Designing a minibinder against an acyl-CoA thioesterase

The target, an acyl-CoA thioesterase from an unclassified Ignavibacteriota bacterium: METKYKREEFRHEFTGEAKFSEVDSFNVVHNLAYLYWLEWARTQYLFDIGMPRDNSIFSIRMPIMTVHSEVDYYNSMRFTDRYTVLTKVSKIGDSSITFVNQVYSADILILEAKSILVYVDTENGKPETIPEFVREKINNYEK

The 81-residue starting binder: MLPYKIRLRMDINVDRDDDGKYKFSFRFKIIVEDEDGDDYSIVYEFTFDFDVDGDGFNFDDFYAAYRYARAIAADFLRPFI

Predicted complex (target, then binder):
């Protein structure tokens, strides 16, 4: 089955290990765990391209709000497996950033995801133009 | 490999009532595609509405509501994956 992106199109990788609390009694990783891994991988992406690592980053410095997501599931994952989350930005608009992810375990594609996040004013939730320094960090990383 | 394509989709609608209060509506769809990928069947569709306490937008309340609604929708995926 063909994905929208090939694995080699992704520069950013984050690896982890499925936790006991993330699996069911049949040793299969709960799908909610995947969604938390995607959030964390996106955060690591932002840190790795140069955003400051501090507690206020997403409420003050990088207030991005998830407005759309799609997750296509291809396989299940079992306990003790290591996983790799691939992250890239496929589109950056005036106020929006489209993230794309793939999750692999032992070279098996588990899922492919797309998330659209909007840079917002935290006081009123309205879209704002992405600051130029943010846009530059993303563009420089993805070129 | 799963015997079908399965998709979890989320869209947000942020609305403002006549009193100026914000409401978050999270619409989740669980979608099953046939092998050709041309036909869709929406197996489940959920809308979760959250009234925002107080008069203003609150970014932290958005993510709390989003994550709560998402956890419920994700549990409905268990029969499929």
């Amino acid at each position: 089955m063909e994905t929208k992106y090939k694995r080699e199109e992704f520069r950013h990788e984050f690896t982890g290990e499925a936790k006991f609390s993330e699996v069911d009694s049949f040793n299969v990783v709960h799908n909610l765990a995947y969604l938390y891994w995607l959030e964390w991988a996106r955060t690591q992406y932002l840190f790795d391209i140069g955003m400051p690592r501090d507690n206020s980053i997403f409420s003050i410095r990088m207030p991005i709000m998830t407005v759309h997501s799609e997750v296509d599931y291809y396989n299940s994952m079992r306990f003790t497996d290591r996983y790799t989350v691939l992250t890239k930005v496929s589109k950056i608009g005036d106020s929006s950033i489209t993230f794309v992810n793939q999750v692999y375990s032992a070279d098996i594609l588990i899922l492919e995801a797309k998330s659209i996040l909007v840079y917002v004013d935290t006081e009123n939730g309205k879209p704002e133009t992405i600051p130029e320094f943010v846009r530059e960090k993303i563009n420089n990383y993805e070129k | 490999m799963l015997p079908y394509k399965i998709r979890l989709r989320m869209d947000i609608n942020v609305d403002r009532d006549d009193d100026g209060k914000y409401k978050f509506s999270f619409r989740f769809k669980i979608i099953v595609e046939d092998e050709d990928g041309d036909d869709y069947s929406i197996v489940y569709e959920f809308t979760f509405d959250f009234d925002v306490d107080g008069d203003g937008f609150n970014f932290d309340d958005f993510y709390a509501a989003y994550r709560y609604a998402r956890a419920i929708a994700a549990d409905f995926l268990r029969p499929f994956i």

The binder's first strand pairs with the target's strand from Val67 to Tyr73. Its helix runs past the target's Asn31, Leu32, Leu35 and Glu39, and a binder loop meets the target loop around Asn124. All structures and outcomes here are computed, not measured in an assay. Each mutant is compared with the template, the best design so far.

1. Would a mutant with leucine in place of Ile12, leucine in place of Phe59 and glutamine in place of Arg70 be preferred over the template? Yes, it is predicted to bind better, and it becomes the template. Leu12 keeps the backbone pairing and packing with the target's Val67. Leu59, in the helix, rests on the target's Pro63 and Met65, giving up phenylalanine's wider reach. Gln70 hydrogen-bonds to the target's Glu39, replacing a salt bridge. No single mutation can be credited.

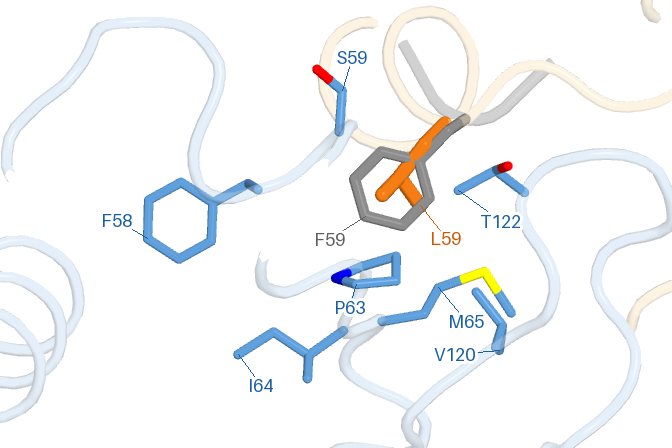
Leucine in place of Phe59, with the old side chain gray, the new one orange, and target residues including Phe58, Pro63 and Met65 blue. Throughout, dashed lines are the polar contacts of just the one model drawn; the description keeps to bonds found in a majority of the models.

2. Does serine in place of Ala74 affect binding? It doesn't appear to in the prediction, so the template stands. This helix position already contacts the target's Asn31 and Leu32. Serine adds side-chain hydrogen bonding there, which may only repay the cost of taking its hydroxyl out of water.

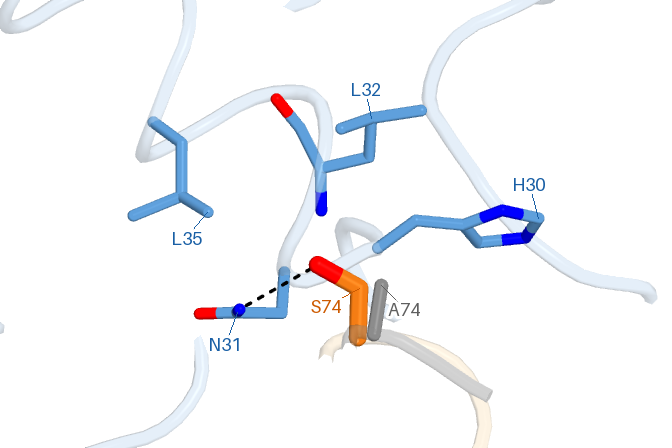
Serine in place of Ala74, beside the target's Asn31 and Leu32.

3. With valine in place of Phe48, does the mutant retain, exceed or fall short of the template's binding? It exceeds it in the model, and Val48 is carried forward. Neither residue, on the third strand, steadily touches the target. Elsewhere, the binder's Arg78 gains contact with the target's His30, while its Ile81 loses packing against the target's Asn31. The contacts don't explain the gain, which may come indirectly through the binder's fold.

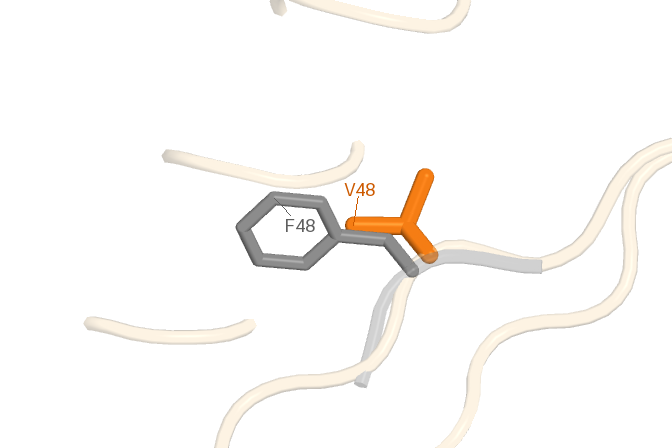
Valine in place of Phe48, with no target residue near enough to draw.

4. Do valine in place of Ile6, lysine in place of Arg9 and serine in place of Ala74 together help or hurt? They are predicted to be neutral and are not kept. Val6 preserves backbone pairing and packing with the target's Tyr73, as suits a similar branched side chain. Lys9 touches the target's Glu70 but no longer His68, and Ser74 hydrogen-bonds to the target's Asn31.

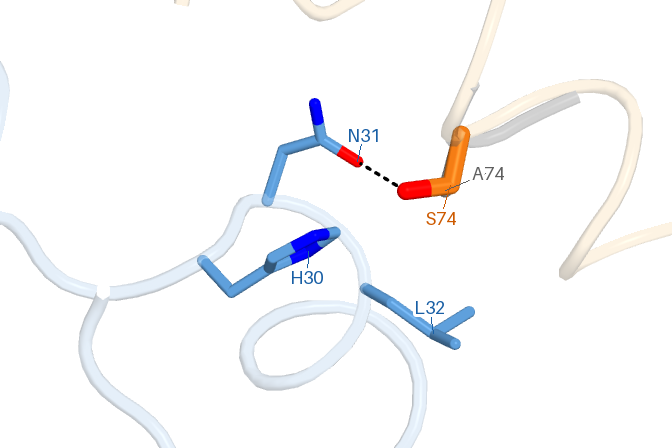
Serine in place of Ala74, near the target's His30, Asn31 and Leu32.

5. Does glutamine in place of Ile81 raise binding? No, it sharply lowers predicted binding, so isoleucine stays. At the binder's C-terminus, isoleucine nestles against the target's Tyr34 and Tyr73. Glutamine abandons those rings, touching the target's Asn31 and hydrogen-bonding to its Val29 backbone. A polar amide seems a poor substitute for hydrocarbon against aromatic surfaces.

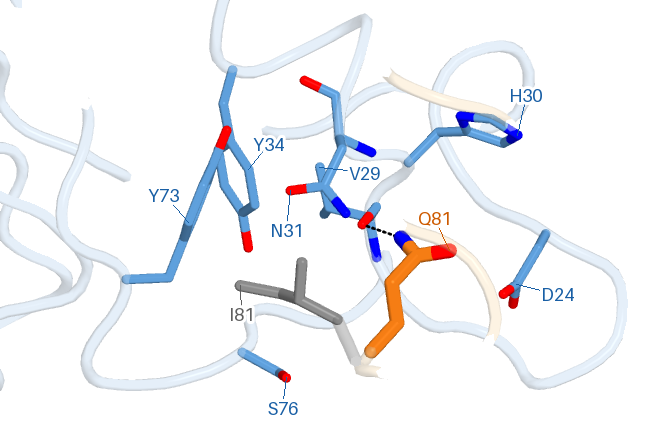
Glutamine in place of Ile81, among the target's Val29, Asn31, Tyr34 and Tyr73.

6. Do proline in place of Lys5, lysine in place of Arg9 and arginine in place of Tyr63 cost anything? No, computed binding holds, and the template is unchanged. Early in the first strand, Pro5 keeps contact with the target's Met1 and adds Tyr74. Lys9 touches the target's His68 but not Glu70. In the helix, Arg63 hydrogen-bonds to the backbone of the target's Phe58 instead of Ile64.

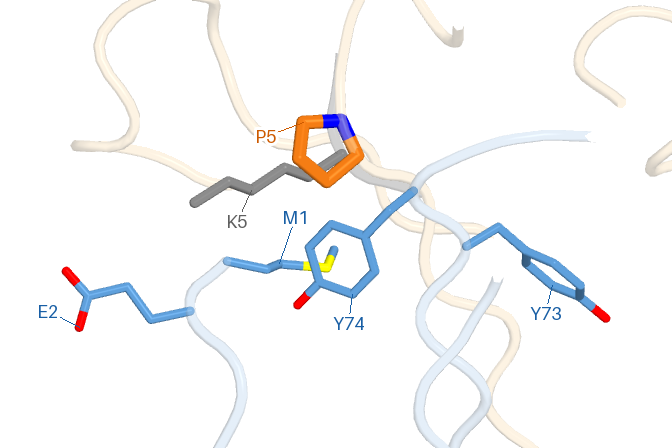
Proline in place of Lys5, near the target's Met1 and Tyr74.

7. Would serine in place of Ala74 be preferred on its own, now that the template carries Val48? No, neither version is predicted to bind better, and alanine stays. Serine again hydrogen-bonds to the target's Asn31 and the backbone of its Leu32. Either small side chain seems to fit.

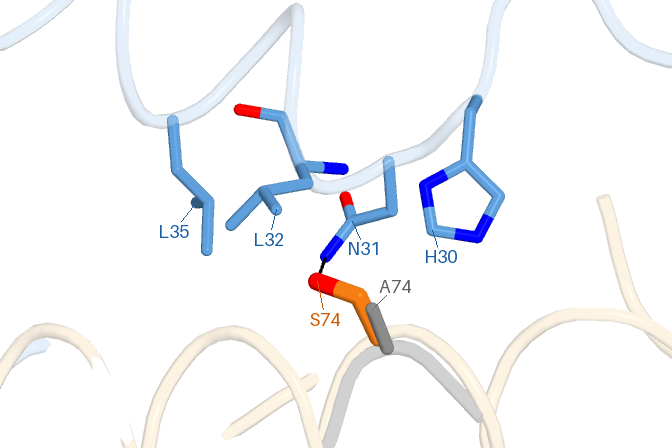
Serine in place of Ala74, facing the target's Asn31, Leu32 and Leu35.

8. Do glutamine in place of Met1, threonine in place of Asn13 and serine in place of Ala74 affect binding? Not appreciably in the model, so none is adopted. The binder's first residue bonds to the target's Asn75 through its own backbone, which glutamine does equally well. Position 13 has no lasting target contact either way, and Ser74 repeats its bonds to the target's Asn31 and Leu32.

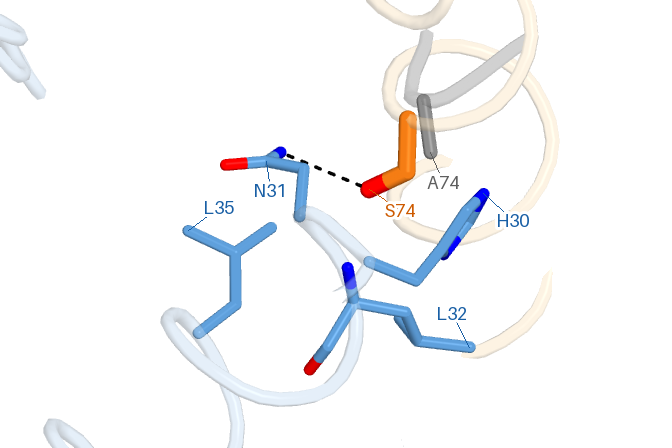
Serine in place of Ala74, with the target's His30, Asn31, Leu32 and Leu35.

9. Does lysine in place of Arg9, alone, retain, exceed or fall short of the template's binding? It retains it, by prediction, and the template stands. Arginine lies across the target's His68 and Glu70, while lysine touches only Glu70. With length and positive charge largely preserved, the His68 contact appears dispensable.

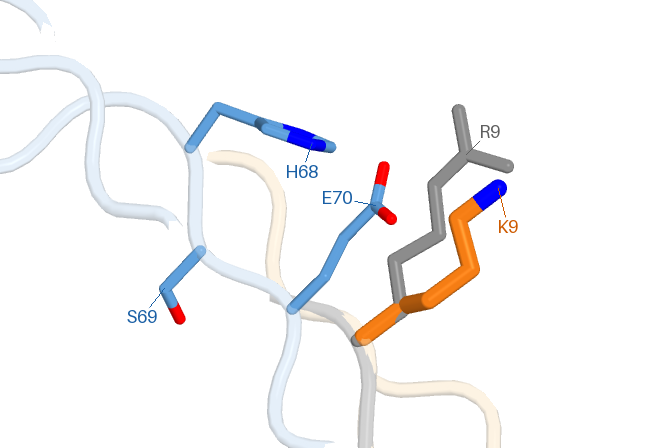
Lysine in place of Arg9, beside the target's His68, Ser69 and Glu70.

10. Do isoleucine in place of Met10, threonine in place of Phe57 and histidine in place of Tyr66 help or hurt? They hurt predicted binding badly and are dropped. Phe57, in a loop, spreads over the target's Met65 and Thr122 through Gly125, whereas the small threonine only grazes the target loop. Ile10 still pairs with the target's Ser69 but loses Thr66 and His68. His66 keeps touching the target's Thr66. Losing the phenylalanine ring is a plausible cause, though it is not tested alone.

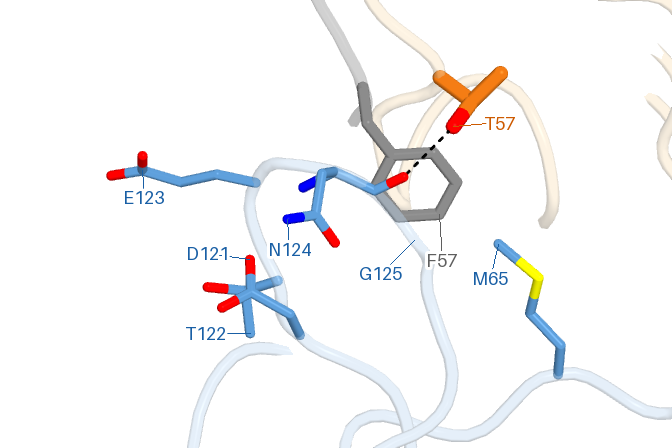
Threonine in place of Phe57, near the target's Met65 and Asp121 through Gly125.

11. Do phenylalanine in place of Arg7, histidine in place of Met10 and tyrosine in place of Ile81 raise binding? No, they lower it in the model and are set aside. Phe7 touches the target's Asp72 but cannot form arginine's salt bridges to Glu70 and Asp72. His10 hydrogen-bonds to the target's Ser69 but leaves its Thr66. Tyr81 still meets the target's Tyr34 and Tyr73, yet loses its backbone bond to Asn31, as does the binder's Ala74. Any of these could contribute.

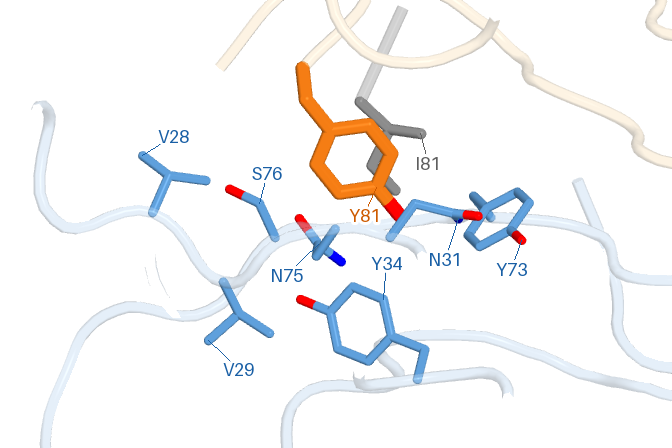
Tyrosine in place of Ile81, among the target's Asn31, Tyr34, Tyr73 and Ser76.

12. Does arginine in place of Tyr63, alone, cost any binding? No, predicted binding holds, and the template keeps tyrosine. Tyrosine hydrogen-bonds to the backbone of the target's Ile64. Arginine instead lies against the target's Phe58 and bonds to its backbone, apparently an even exchange.

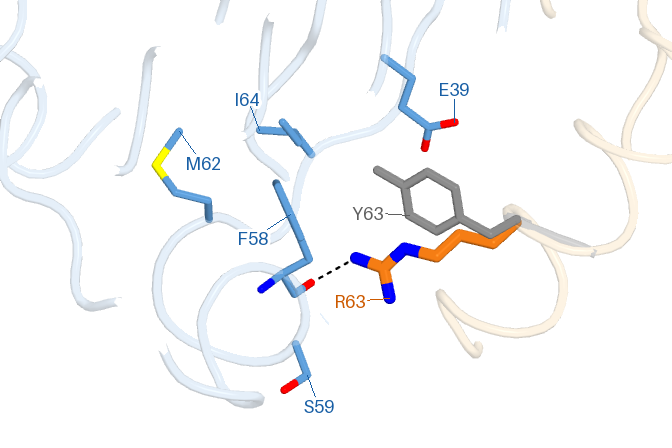
Arginine in place of Tyr63, near the target's Phe58 and Ile64.

13. Would proline in place of Lys5, alone, be preferred? No, the two are modelled as about equal, so lysine stays. Proline touches the target's Tyr74 as well as its Met1. It cannot donate a backbone hydrogen bond, but that is probably tolerable because this residue lies just outside the stretch paired with the target.

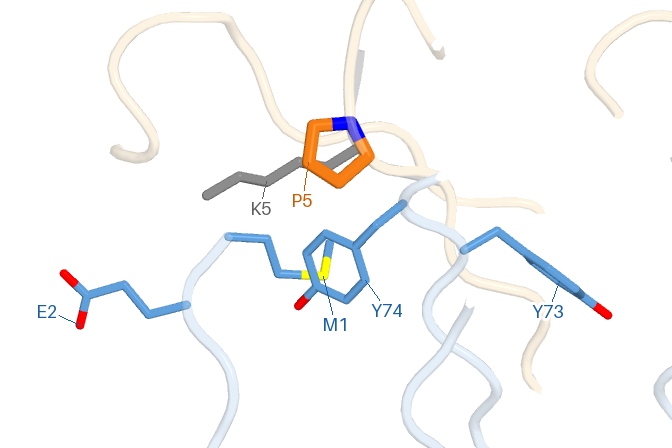
Proline in place of Lys5, beside the target's Met1, Tyr73 and Tyr74.

14. Does glutamine in place of Leu77 affect binding? It seems to: predicted binding weakens drastically, and the mutation is rejected. Leucine, late in the helix, presses against the target's Asn31 and Tyr73. The mutant cannot be placed reliably on the target, so its contacts are unknown. As at position 81, a polar group probably disrupts hydrophobic packing around the target's Tyr73.

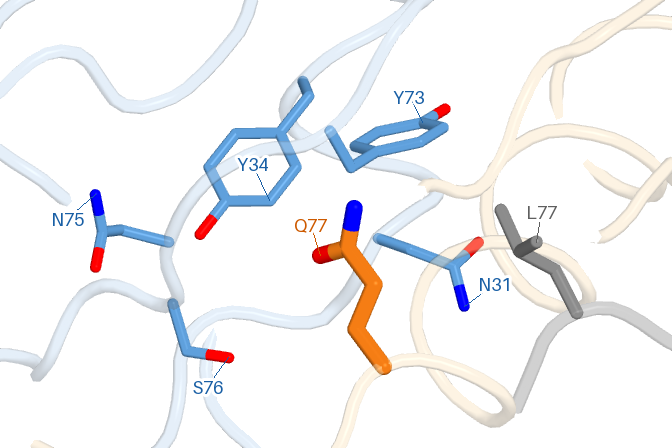
Glutamine in place of Leu77, overlaid on the template's pose near the target's Asn31, Tyr34 and Tyr73.

15. With alanine in place of Lys5, alanine in place of Arg7 and tryptophan in place of Tyr63, is the template's binding retained, exceeded or missed? It is predicted to be retained, and the template stands. Ala5 lets go of the target's Met1, and Trp63 keeps the hydrogen bond to the target's Ile64 backbone. Ala7 forfeits the salt bridges to the target's Glu70 and Asp72, but the binder's Arg9 takes up Asp72, perhaps compensating.

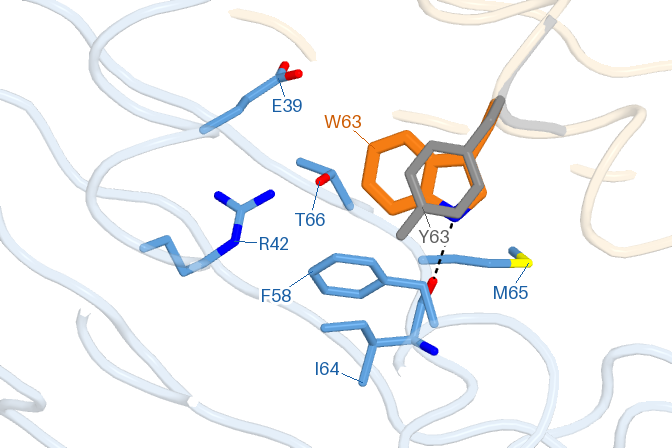
Tryptophan in place of Tyr63, near the target's Phe58, Ile64 and Met65.

16. Do arginine in place of Lys5, tyrosine in place of Arg9 and lysine in place of Tyr22 help or hurt? They greatly hurt computed binding and are discarded. Arg5 still touches the target's Met1, and Lys22, on the second strand, still bonds to the target's Asn124 backbone. Tyr9 keeps the target's Glu70 but loses His68, and the binder's Arg7 loses its salt bridge to Glu70. Removing positive charge beside that acid may matter, but these modest changes don't explain so large a drop.

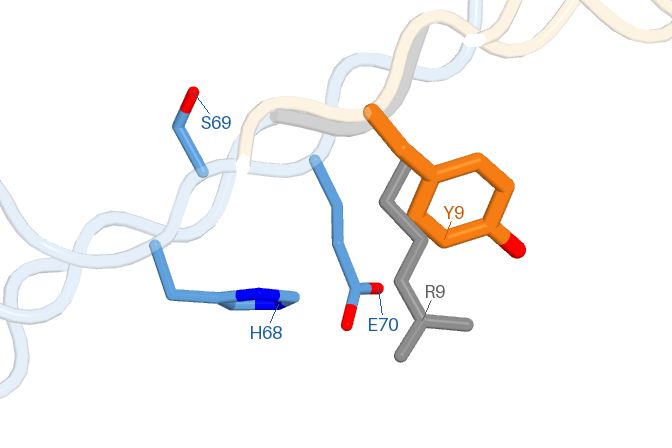
Tyrosine in place of Arg9, beside the target's His68, Ser69 and Glu70.

17. Does asparagine in place of Arg7 raise binding? No, predicted binding is flat, and arginine stays. Asparagine offers the target's Asp72 a hydrogen bond instead of a salt bridge, while the binder's Arg9 takes over the bridge to the target's Glu70. The neighboring arginine again seems able to stand in.

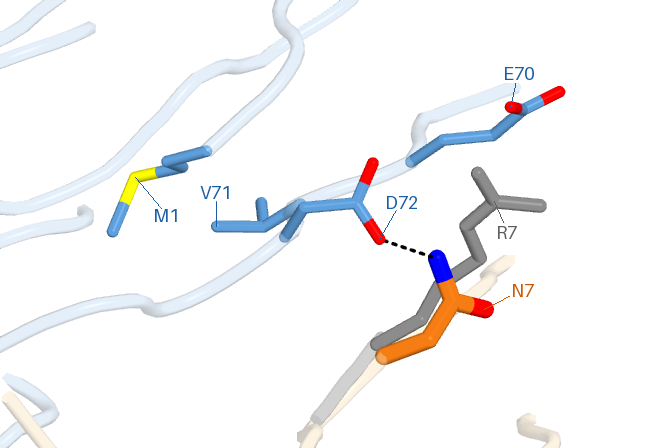
Asparagine in place of Arg7, near the target's Glu70, Val71 and Asp72.

The best design overall is the third mutant, carrying Leu12, Val48, Leu59 and Gln70. It is predicted to bind far better than the start, with a confidently modelled interface.

Its sequence: MLPYKIRLRMDLNVDRDDDGKYKFSFRFKIIVEDEDGDDYSIVYEFTVDFDVDGDGFNLDDFYAAYRYAQAIAADFLRPFI

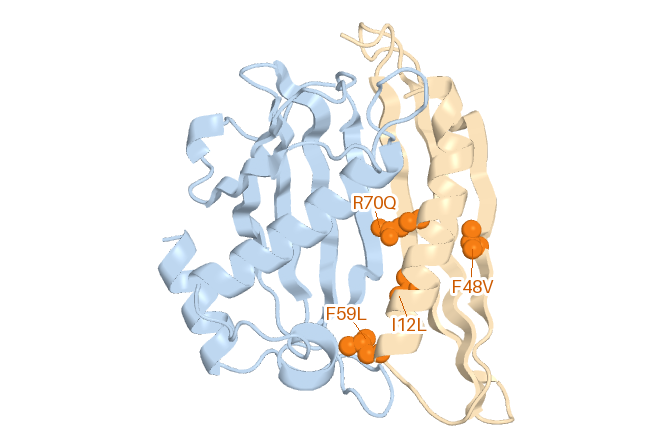
The final complex, with the target pale blue, the binder pale orange and the side chains that differ from the start as orange spheres.

What does this target want? The predictions favor a binder strand whose positions 6, 8, 10 and 12 pair backbone to backbone with the target's Tyr73, Val71, Ser69 and Val67. Most clearly, they favor hydrophobic side chains at 77 and 81, leucine and isoleucine here, against the target's Tyr73 and its surroundings. Glutamine is to be avoided at either.

More tentatively, since the evidence comes from combined mutations, they favor keeping the binder's Phe57 against the target's Met65 and neighboring loop, along with the binder's Met10 and Tyr22, and a positive residue at 9 near the target's Glu70 and Asp72. Leucine at 59 and glutamine at 70 suit the helix, and valine is favored over phenylalanine at 48, away from the interface. Binder positions 5, 7 and 63 accept varied side chains, and 74 takes alanine or serine, whose extra hydrogen bonding brings no predicted gain.